Notebook: nanobody designs against a YbjN domain-containing protein

The target is a YbjN domain-containing protein from Pseudomonadota, and the sequence used here may be one domain of it. The binder is a nanobody of 123 residues. Both chains are numbered sequentially from their first residue, so the nanobody numbers do not follow an antibody scheme.

Target sequence: MKQHKDAINLWLARLSESARLDDRLNCYLQSRSGQQVMLTLSSDHRYLLFYCPLLSLEGKHSSLLMEEALTLNLYQSIAIKGTLGFDEQNRMLAYTFVSDFGDDSVPSSDYELWDRQLTDVMDNADMLAARFQRLLEMADAAPDKTTQRTPPQLPLLGLNFREP

Starting nanobody sequence: QVQLQESGGGLVQAGSSLRLACAATGSGFKIEDAGWYRQAPGKQRGMVAIITEGGSTNYADSVKGRFTISRDNAKNTVYLQMNSLKPEDTATYYCHAIVVSDGGRYGAIADYWGQGTQVTVSS

The structures and the outcomes below all come from computation; nothing here has been measured, and whether any design really binds is unknown.

The target site combines several kinds of surface. Strand residues Y28, L29, Q30, S31 and Q36 offer backbone edges as well as side chains. Helix residues L15, L118 and M122 supply greasy surface, with T119 beside them. The loop residues S16, S18 and A19 are small, and L156 sits in a loop near the end of the chain.

The starting nanobody meets this site mostly with CDR3. In the model, binder Y106 packs among target L15, S31, L118 and M122. Binder G107 and I109 pair backbone to backbone with target Q30 and Y28, and the I109 side chain also lies against Y28, L29, Q30 and Q36. Binder I98 packs against L156, V100 against Q30, and A108 against A19. Binder S101 hydrogen-bonds to S16 and S18, and R105 to T119. This is the first running best.

The first design carries the edits R105L, Y106K and D111F, all in CDR3. It is computed to be far less favorable than the running best, which stays. R105 loses its hydrogen bond to target T119, and Y106 gives up its greasy contacts; D111 had no steady contact to lose. None of the new residues is placed with confidence. A charged lysine is probably a poor match for the L15, L118 and M122 surface, but the edits came together, so the blame cannot be divided.

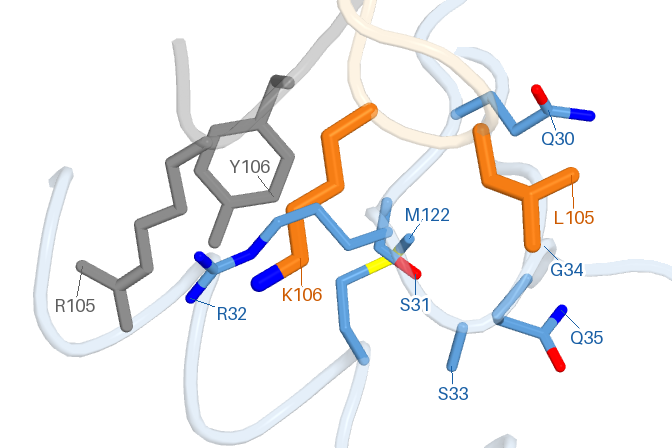
Close-up of Y106K and R105L laid onto the earlier design's pose, near target Q30, S31 and M122, with the old side chains gray, the new ones orange and the target's residues blue. Dashes in these pictures mark polar contacts in a single prediction; the text goes by what most predictions agree on, which may be fewer bonds.

The next design pairs I98N with R105H. It underperforms in silico by a wide margin, and the running best is unchanged. I98 had packed on target L156, and R105 had hydrogen-bonded to T119; neither replacement settles into a trustworthy position. Polar asparagine is likely a weaker partner for a leucine than isoleucine is, though this pair does not show which edit matters more.

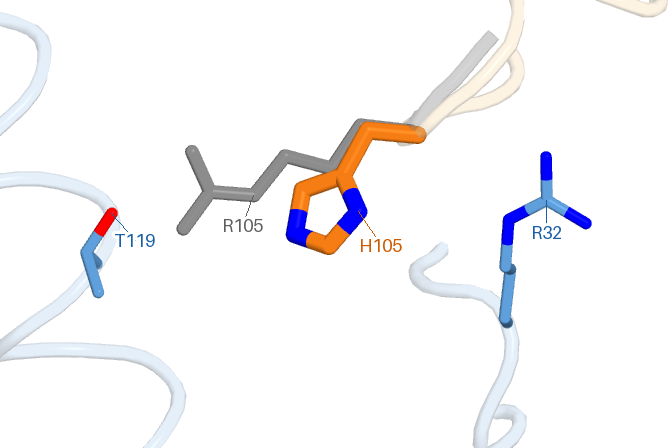
Close-up of R105H, with target R32 and T119.

Y106N and D111W are tried together next. The design is computed to be strongly unfavorable, so the running best is kept. Y106 again loses its place among L15, S31, L118 and M122, while D111 had no steady partner beforehand. Asparagine is small and polar, which plausibly leaves the greasy part of that surface uncovered, but the large tryptophan at 111 could also contribute.

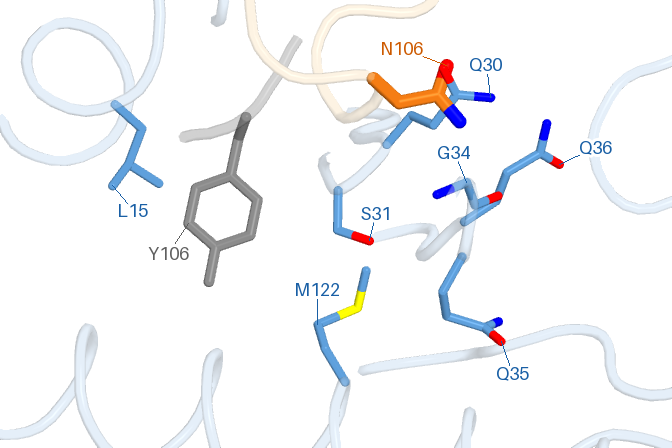
Close-up of Y106N laid onto the earlier design's pose, with target L15, Q30, S31 and M122 among the residues drawn.

N58W moves to CDR2 and is a single edit. It falls far behind the running best in silico, and N58 is retained. N58 makes no steady contact with the target, so there is no lost interaction to explain the drop. W58 is not confidently placed either. One possible reason is that the much bulkier side chain does not fit there, but the contacts themselves leave the result unexplained.

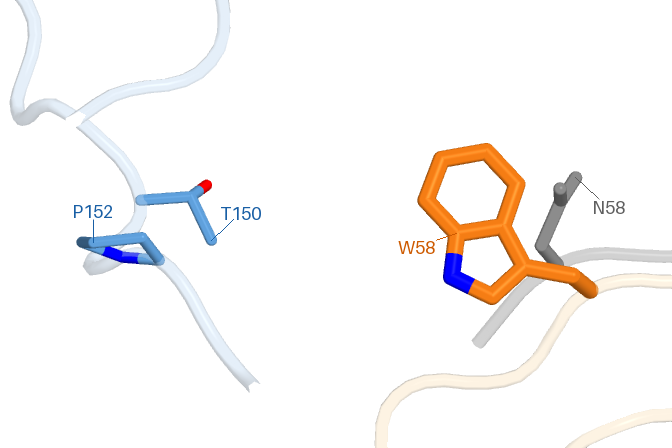
Close-up of N58W, with target T150 and P152.

Y106M tests position 106 alone. It is computed to be far less favorable, and the running best remains as it was. Methionine is greasy and fairly long, yet the model gives it no reliable position where tyrosine had packed on L15, S31, L118 and M122. Greasiness alone therefore seems insufficient here; the flat aromatic ring of tyrosine is probably part of what suits this surface.

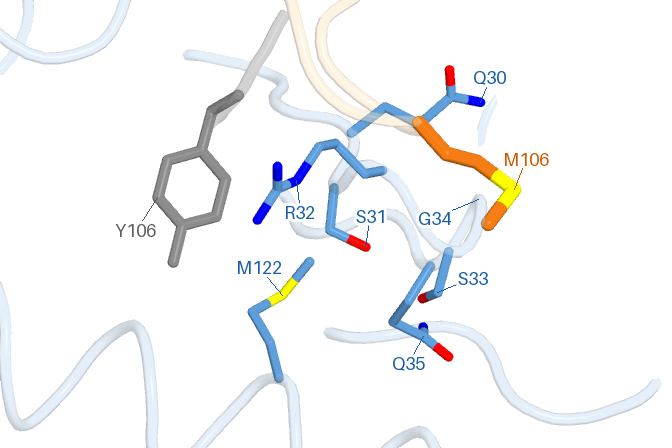
Close-up of Y106M laid onto the earlier design's pose, with target Q30, S31 and M122 among the residues drawn.

Y106I is another single edit at the same residue. It too underperforms by a large margin in silico, leaving the running best in place. Isoleucine is apolar but branched and smaller than tyrosine, and its predicted position is unreliable. The result agrees with the methionine design: an aliphatic side chain does not appear to replace the aromatic one against L15, S31, L118 and M122.

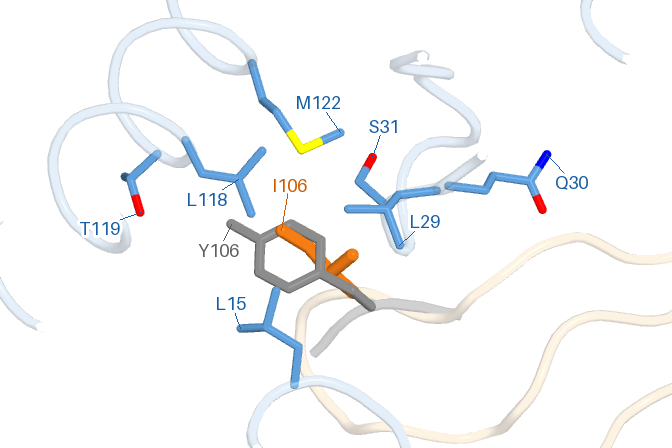
Close-up of Y106I, with target L15, S31, L118 and M122 among the residues drawn.

S101L replaces a small polar CDR3 residue with a larger greasy one. It outperforms the running best in silico and becomes the new one. S101 had hydrogen-bonded to target S16 and S18; L101 gives up those bonds and packs against S18 instead. Binder A108, which already touched A19, now packs on S18 as well. The larger apolar side chain may bury more surface than serine did, enough to offset the lost hydrogen bonds.

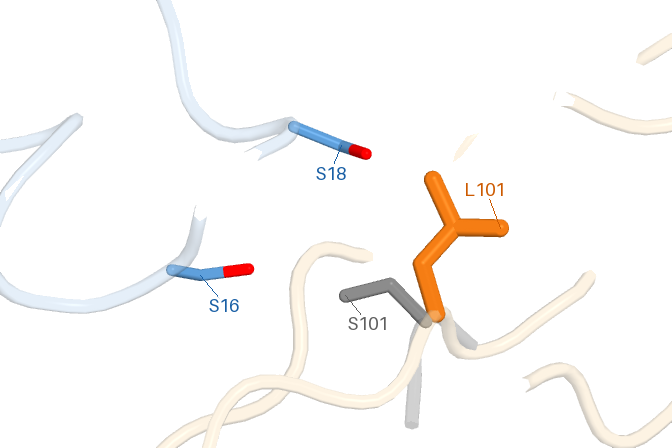
Close-up of S101L, with target S16 and S18.

Working from the L101 design, the next one combines E32S in CDR1 with G103P in CDR3. It is computed to be about as favorable as the running best, so it is not carried forward. E32 had hydrogen-bonded to target Q153, whereas S32 only grazes Q30. The slight contact of G103 with L15 and S16 disappears. Nearby, binder D102 gains hydrogen bonds to S18 but also comes close to target E17, which has the same negative charge. These gains and losses may roughly cancel.

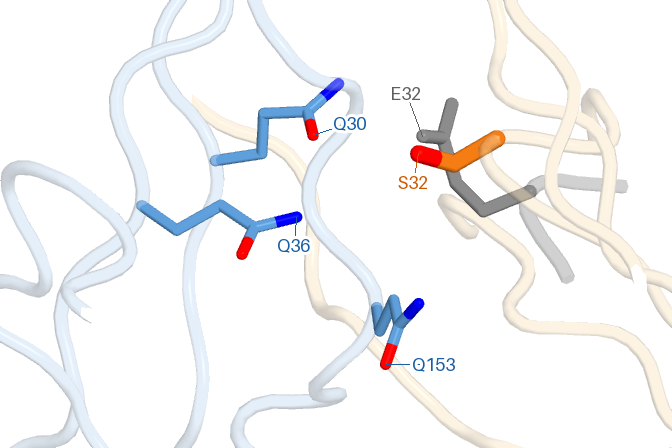
Close-up of E32S, with target Q30, Q36 and Q153.

I98M is tested alone. It comes out level with the running best in silico, and I98 stays. The isoleucine's packing on target L156 is lost, M98 finds no steady partner, and the nanobody shifts somewhat in its predicted pose. Since losing the contact costs little, the I98 packing looks helpful at most, not essential, although the shift makes the comparison less direct.

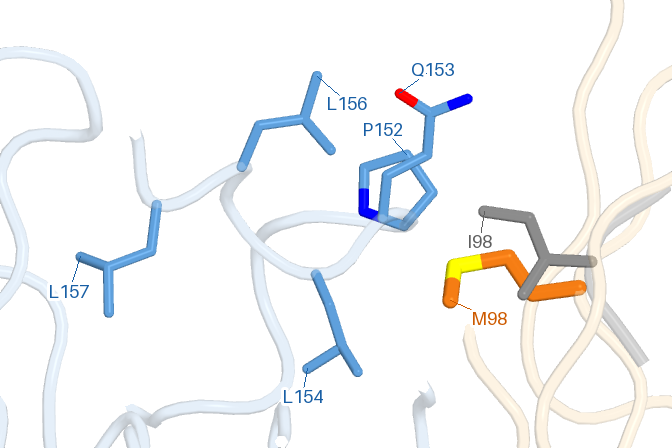
Close-up of I98M, with target P152, Q153, L154, L156 and L157.

E32T, also a single edit, removes the charge at the CDR1 position. Its computed result is essentially even with the running best, which is kept. The hydrogen bond from E32 to target Q153 vanishes, and T32 makes no steady contact in its place. The likely reading is that this hydrogen bond adds little to the predicted binding.

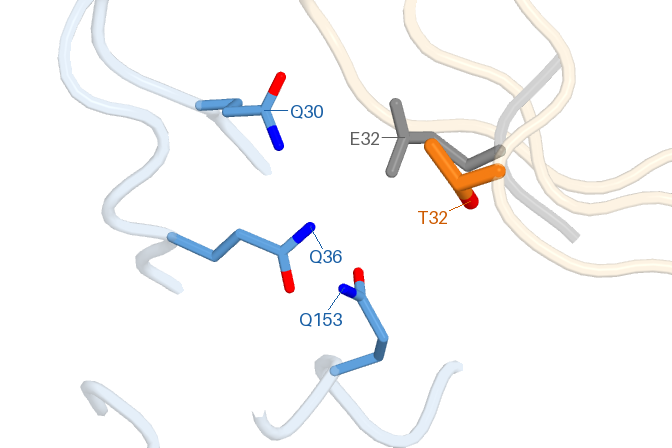
Close-up of E32T, with target Q30, Q36 and Q153.

The next design joins E32L with R105E. It is computed to be more favorable than the running best and replaces it. L32 loses the hydrogen bond to Q153 and only lightly touches Q30 and Q36. At 105, the arginine's hydrogen bond to T119 gives way to a backbone-to-backbone hydrogen bond with target R32. Binder V100 also stops packing on Q30. The new backbone pairing may help, but neither edit was tested alone, so the gain belongs to the pair.

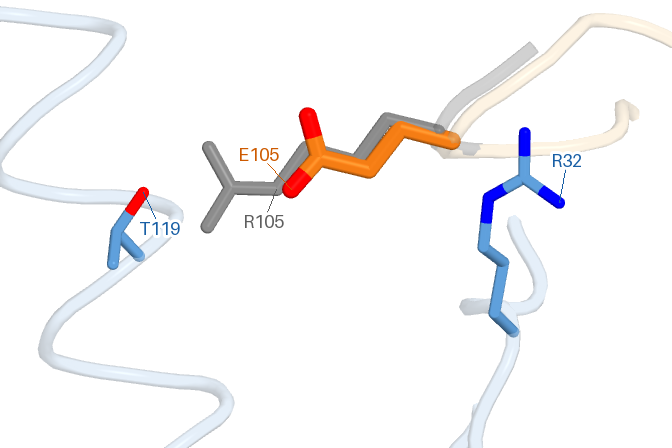
Close-up of R105E, with target R32 and T119.

With L32 and E105 now in place, the next design carries E105R, Y106N and I109V. It is far less favorable by computation, and the running best holds. At stake were the backbone pairing of E105 with R32, the packing of Y106, and the contacts of I109, which pairs with Y28 and packs along Y28, L29, Q30, Q36 and L157. No replacement is confidently placed. Losing the aromatic ring at 106 may be enough to explain this, but the shorter valine and the restored arginine cannot be judged separately.

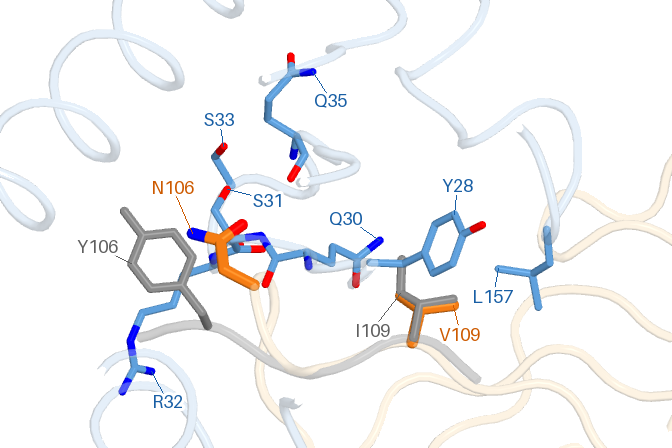
Close-up of I109V and Y106N laid onto the earlier design's pose, with target Y28, Q30, S31 and L157 among the residues drawn.

Y106F, A108G and D111A come together in the following design. It trails the running best by a wide margin in silico and is set aside. Phenylalanine keeps the ring of Y106 but drops its hydroxyl; glycine removes the small side chain that packs on S18 and A19; alanine shortens D111, which in this pose packs on L157. All three positions become uncertain. The hydroxyl may matter, but so may the other lost contacts, and this design cannot separate them.

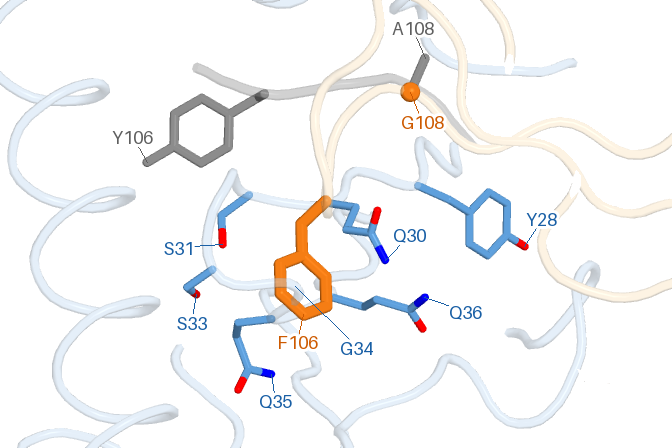
Close-up of Y106F and A108G laid onto the earlier design's pose, with target Y28, Q30, S31 and Q36 among the residues drawn.

Another design brings in D102S, Y106Q and G107F. It is computed to be strongly unfavorable, and the running best does not change. D102 only brushed target S16, but Y106 held the greasy surface and G107 paired through its backbone with Q30. None of the substitutes has a dependable position. Polar glutamine probably suits L15, L118 and M122 poorly, while bulky phenylalanine could disturb the tight spot held by glycine; the separate effects remain unknown.

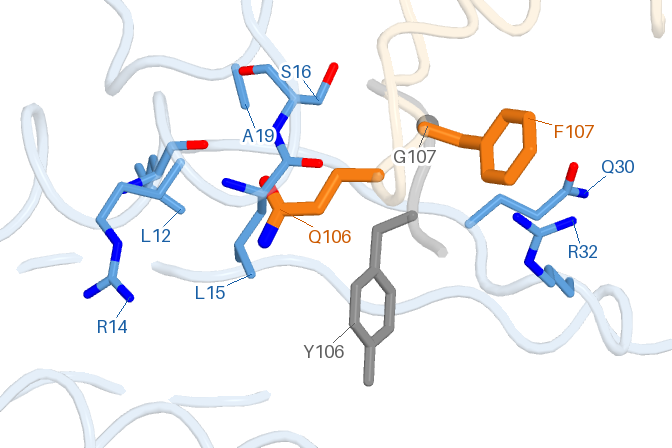
Close-up of Y106Q and G107F laid onto the earlier design's pose, with target L15, S16, A19 and Q30 among the residues drawn.

G28N in CDR1 is combined with A110K and D111E in CDR3. This design outperforms the running best in silico and takes its place. N28, like G28, has no steady target contact. A110 had only grazed L157, whereas the K110 side chain hydrogen-bonds to the backbone of target S18. E111 touches L157 more lightly than D111 did. The new lysine bond is the clearest gain and a plausible contributor, but the improvement belongs to all the edits together.

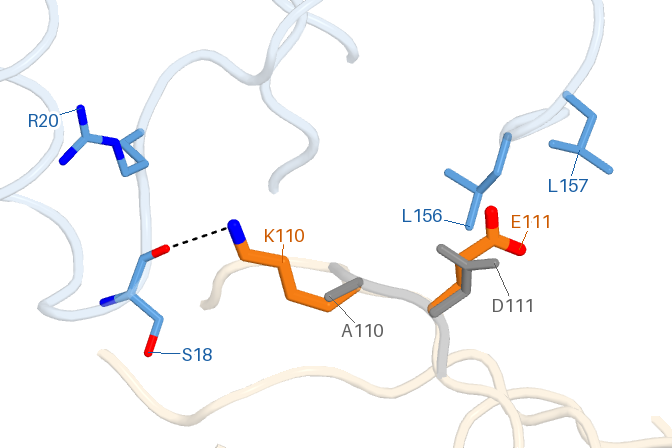
Close-up of A110K and D111E, with target S18, R20, L156 and L157.

G107S changes a single residue in the new running best. It is computed to be unfavorable, a plain loss though not a collapse, and G107 is kept. S107 still forms the backbone-to-backbone hydrogen bond with target Q30 that glycine made, so the listed contacts do not explain the drop. Glycine's lack of a side chain may simply suit this place better.

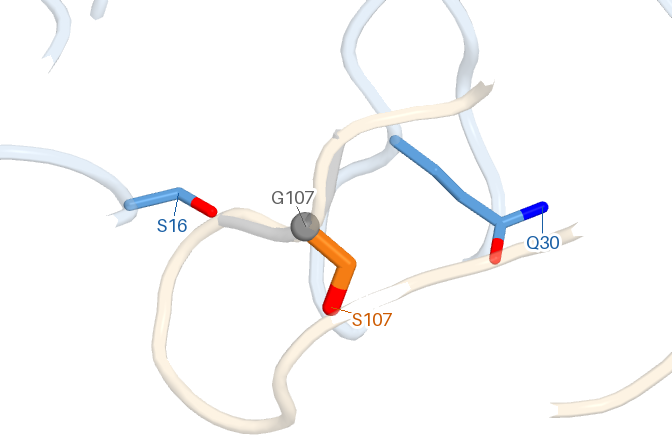
Close-up of G107S, with target S16 and Q30.

L101S and Y106V are tried together on the same running best. The design underperforms severely in silico, and the running best stands. L101 had packed on S18 and Y106 on L15, S31, L118 and M122; neither new residue is confidently positioned. Valine is greasy but small and has no ring, so it probably cannot cover what tyrosine covers. The return to serine at 101 may add to the loss, but its share is not isolated.

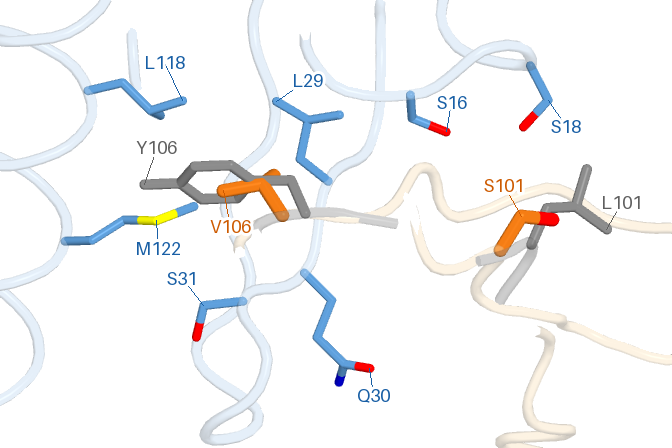
Close-up of Y106V and L101S, with target S16, S18, S31, L118 and M122 among the residues drawn.

The overall best is therefore the design that brought in G28N, A110K and D111E on top of S101L, E32L and R105E. It is computed to be far more favorable than the starting nanobody, with moderate confidence in its predicted interface.

Final nanobody sequence: QVQLQESGGGLVQAGSSLRLACAATGSNFKILDAGWYRQAPGKQRGMVAIITEGGSTNYADSVKGRFTISRDNAKNTVYLQMNSLKPEDTATYYCHAIVVLDGGEYGAIKEYWGQGTQVTVSS

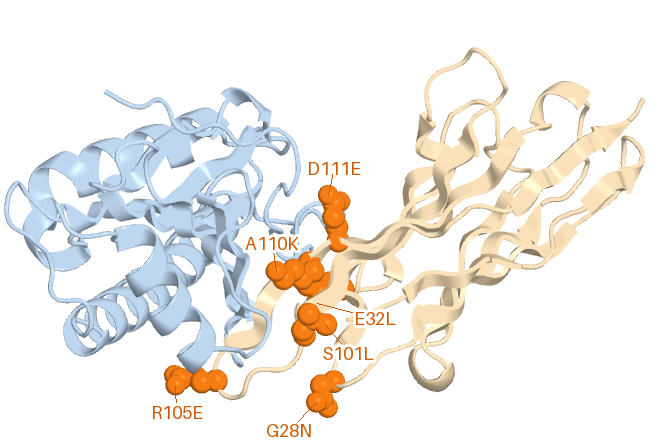
The whole final complex, with the target pale blue, the binder pale orange and the side chains that differ from the start shown as orange spheres.

For this target, the predictions favor a binder whose CDR3 lies along the strand residues Y28 to S31 and reaches the greasy helix surface beside them. Binder position 106 is the clearest requirement. It wants tyrosine against L15, S31, L118 and M122: methionine and isoleucine each fail badly on their own, and every design with lysine, asparagine, glutamine, valine or phenylalanine there also fails, though always alongside other edits. Whether phenylalanine alone would serve is still open.

Position 107 favors glycine, since even serine costs something while keeping the backbone bond to Q30. Position 109 holds an isoleucine that pairs with Y28 and covers the neighboring strand residues; keeping it is sensible, though valine was never tested alone. Position 108 suits a small alanine against S18 and A19, with the same caution about glycine. At 101, a greasy leucine is favored over serine, as the single edit shows.

Other preferences are softer. Lysine at 110, reaching the backbone of S18, and glutamate at 105, pairing through its backbone with R32, both belong to improved designs but were not isolated. Position 98 accepts isoleucine or methionine with little difference, and the hydrogen bond from E32 to Q153 appears dispensable. What the predictions advise against is replacing the tyrosine at 106, adding a side chain at 107, or placing a bulky tryptophan at 58, even though that last position touches nothing steadily.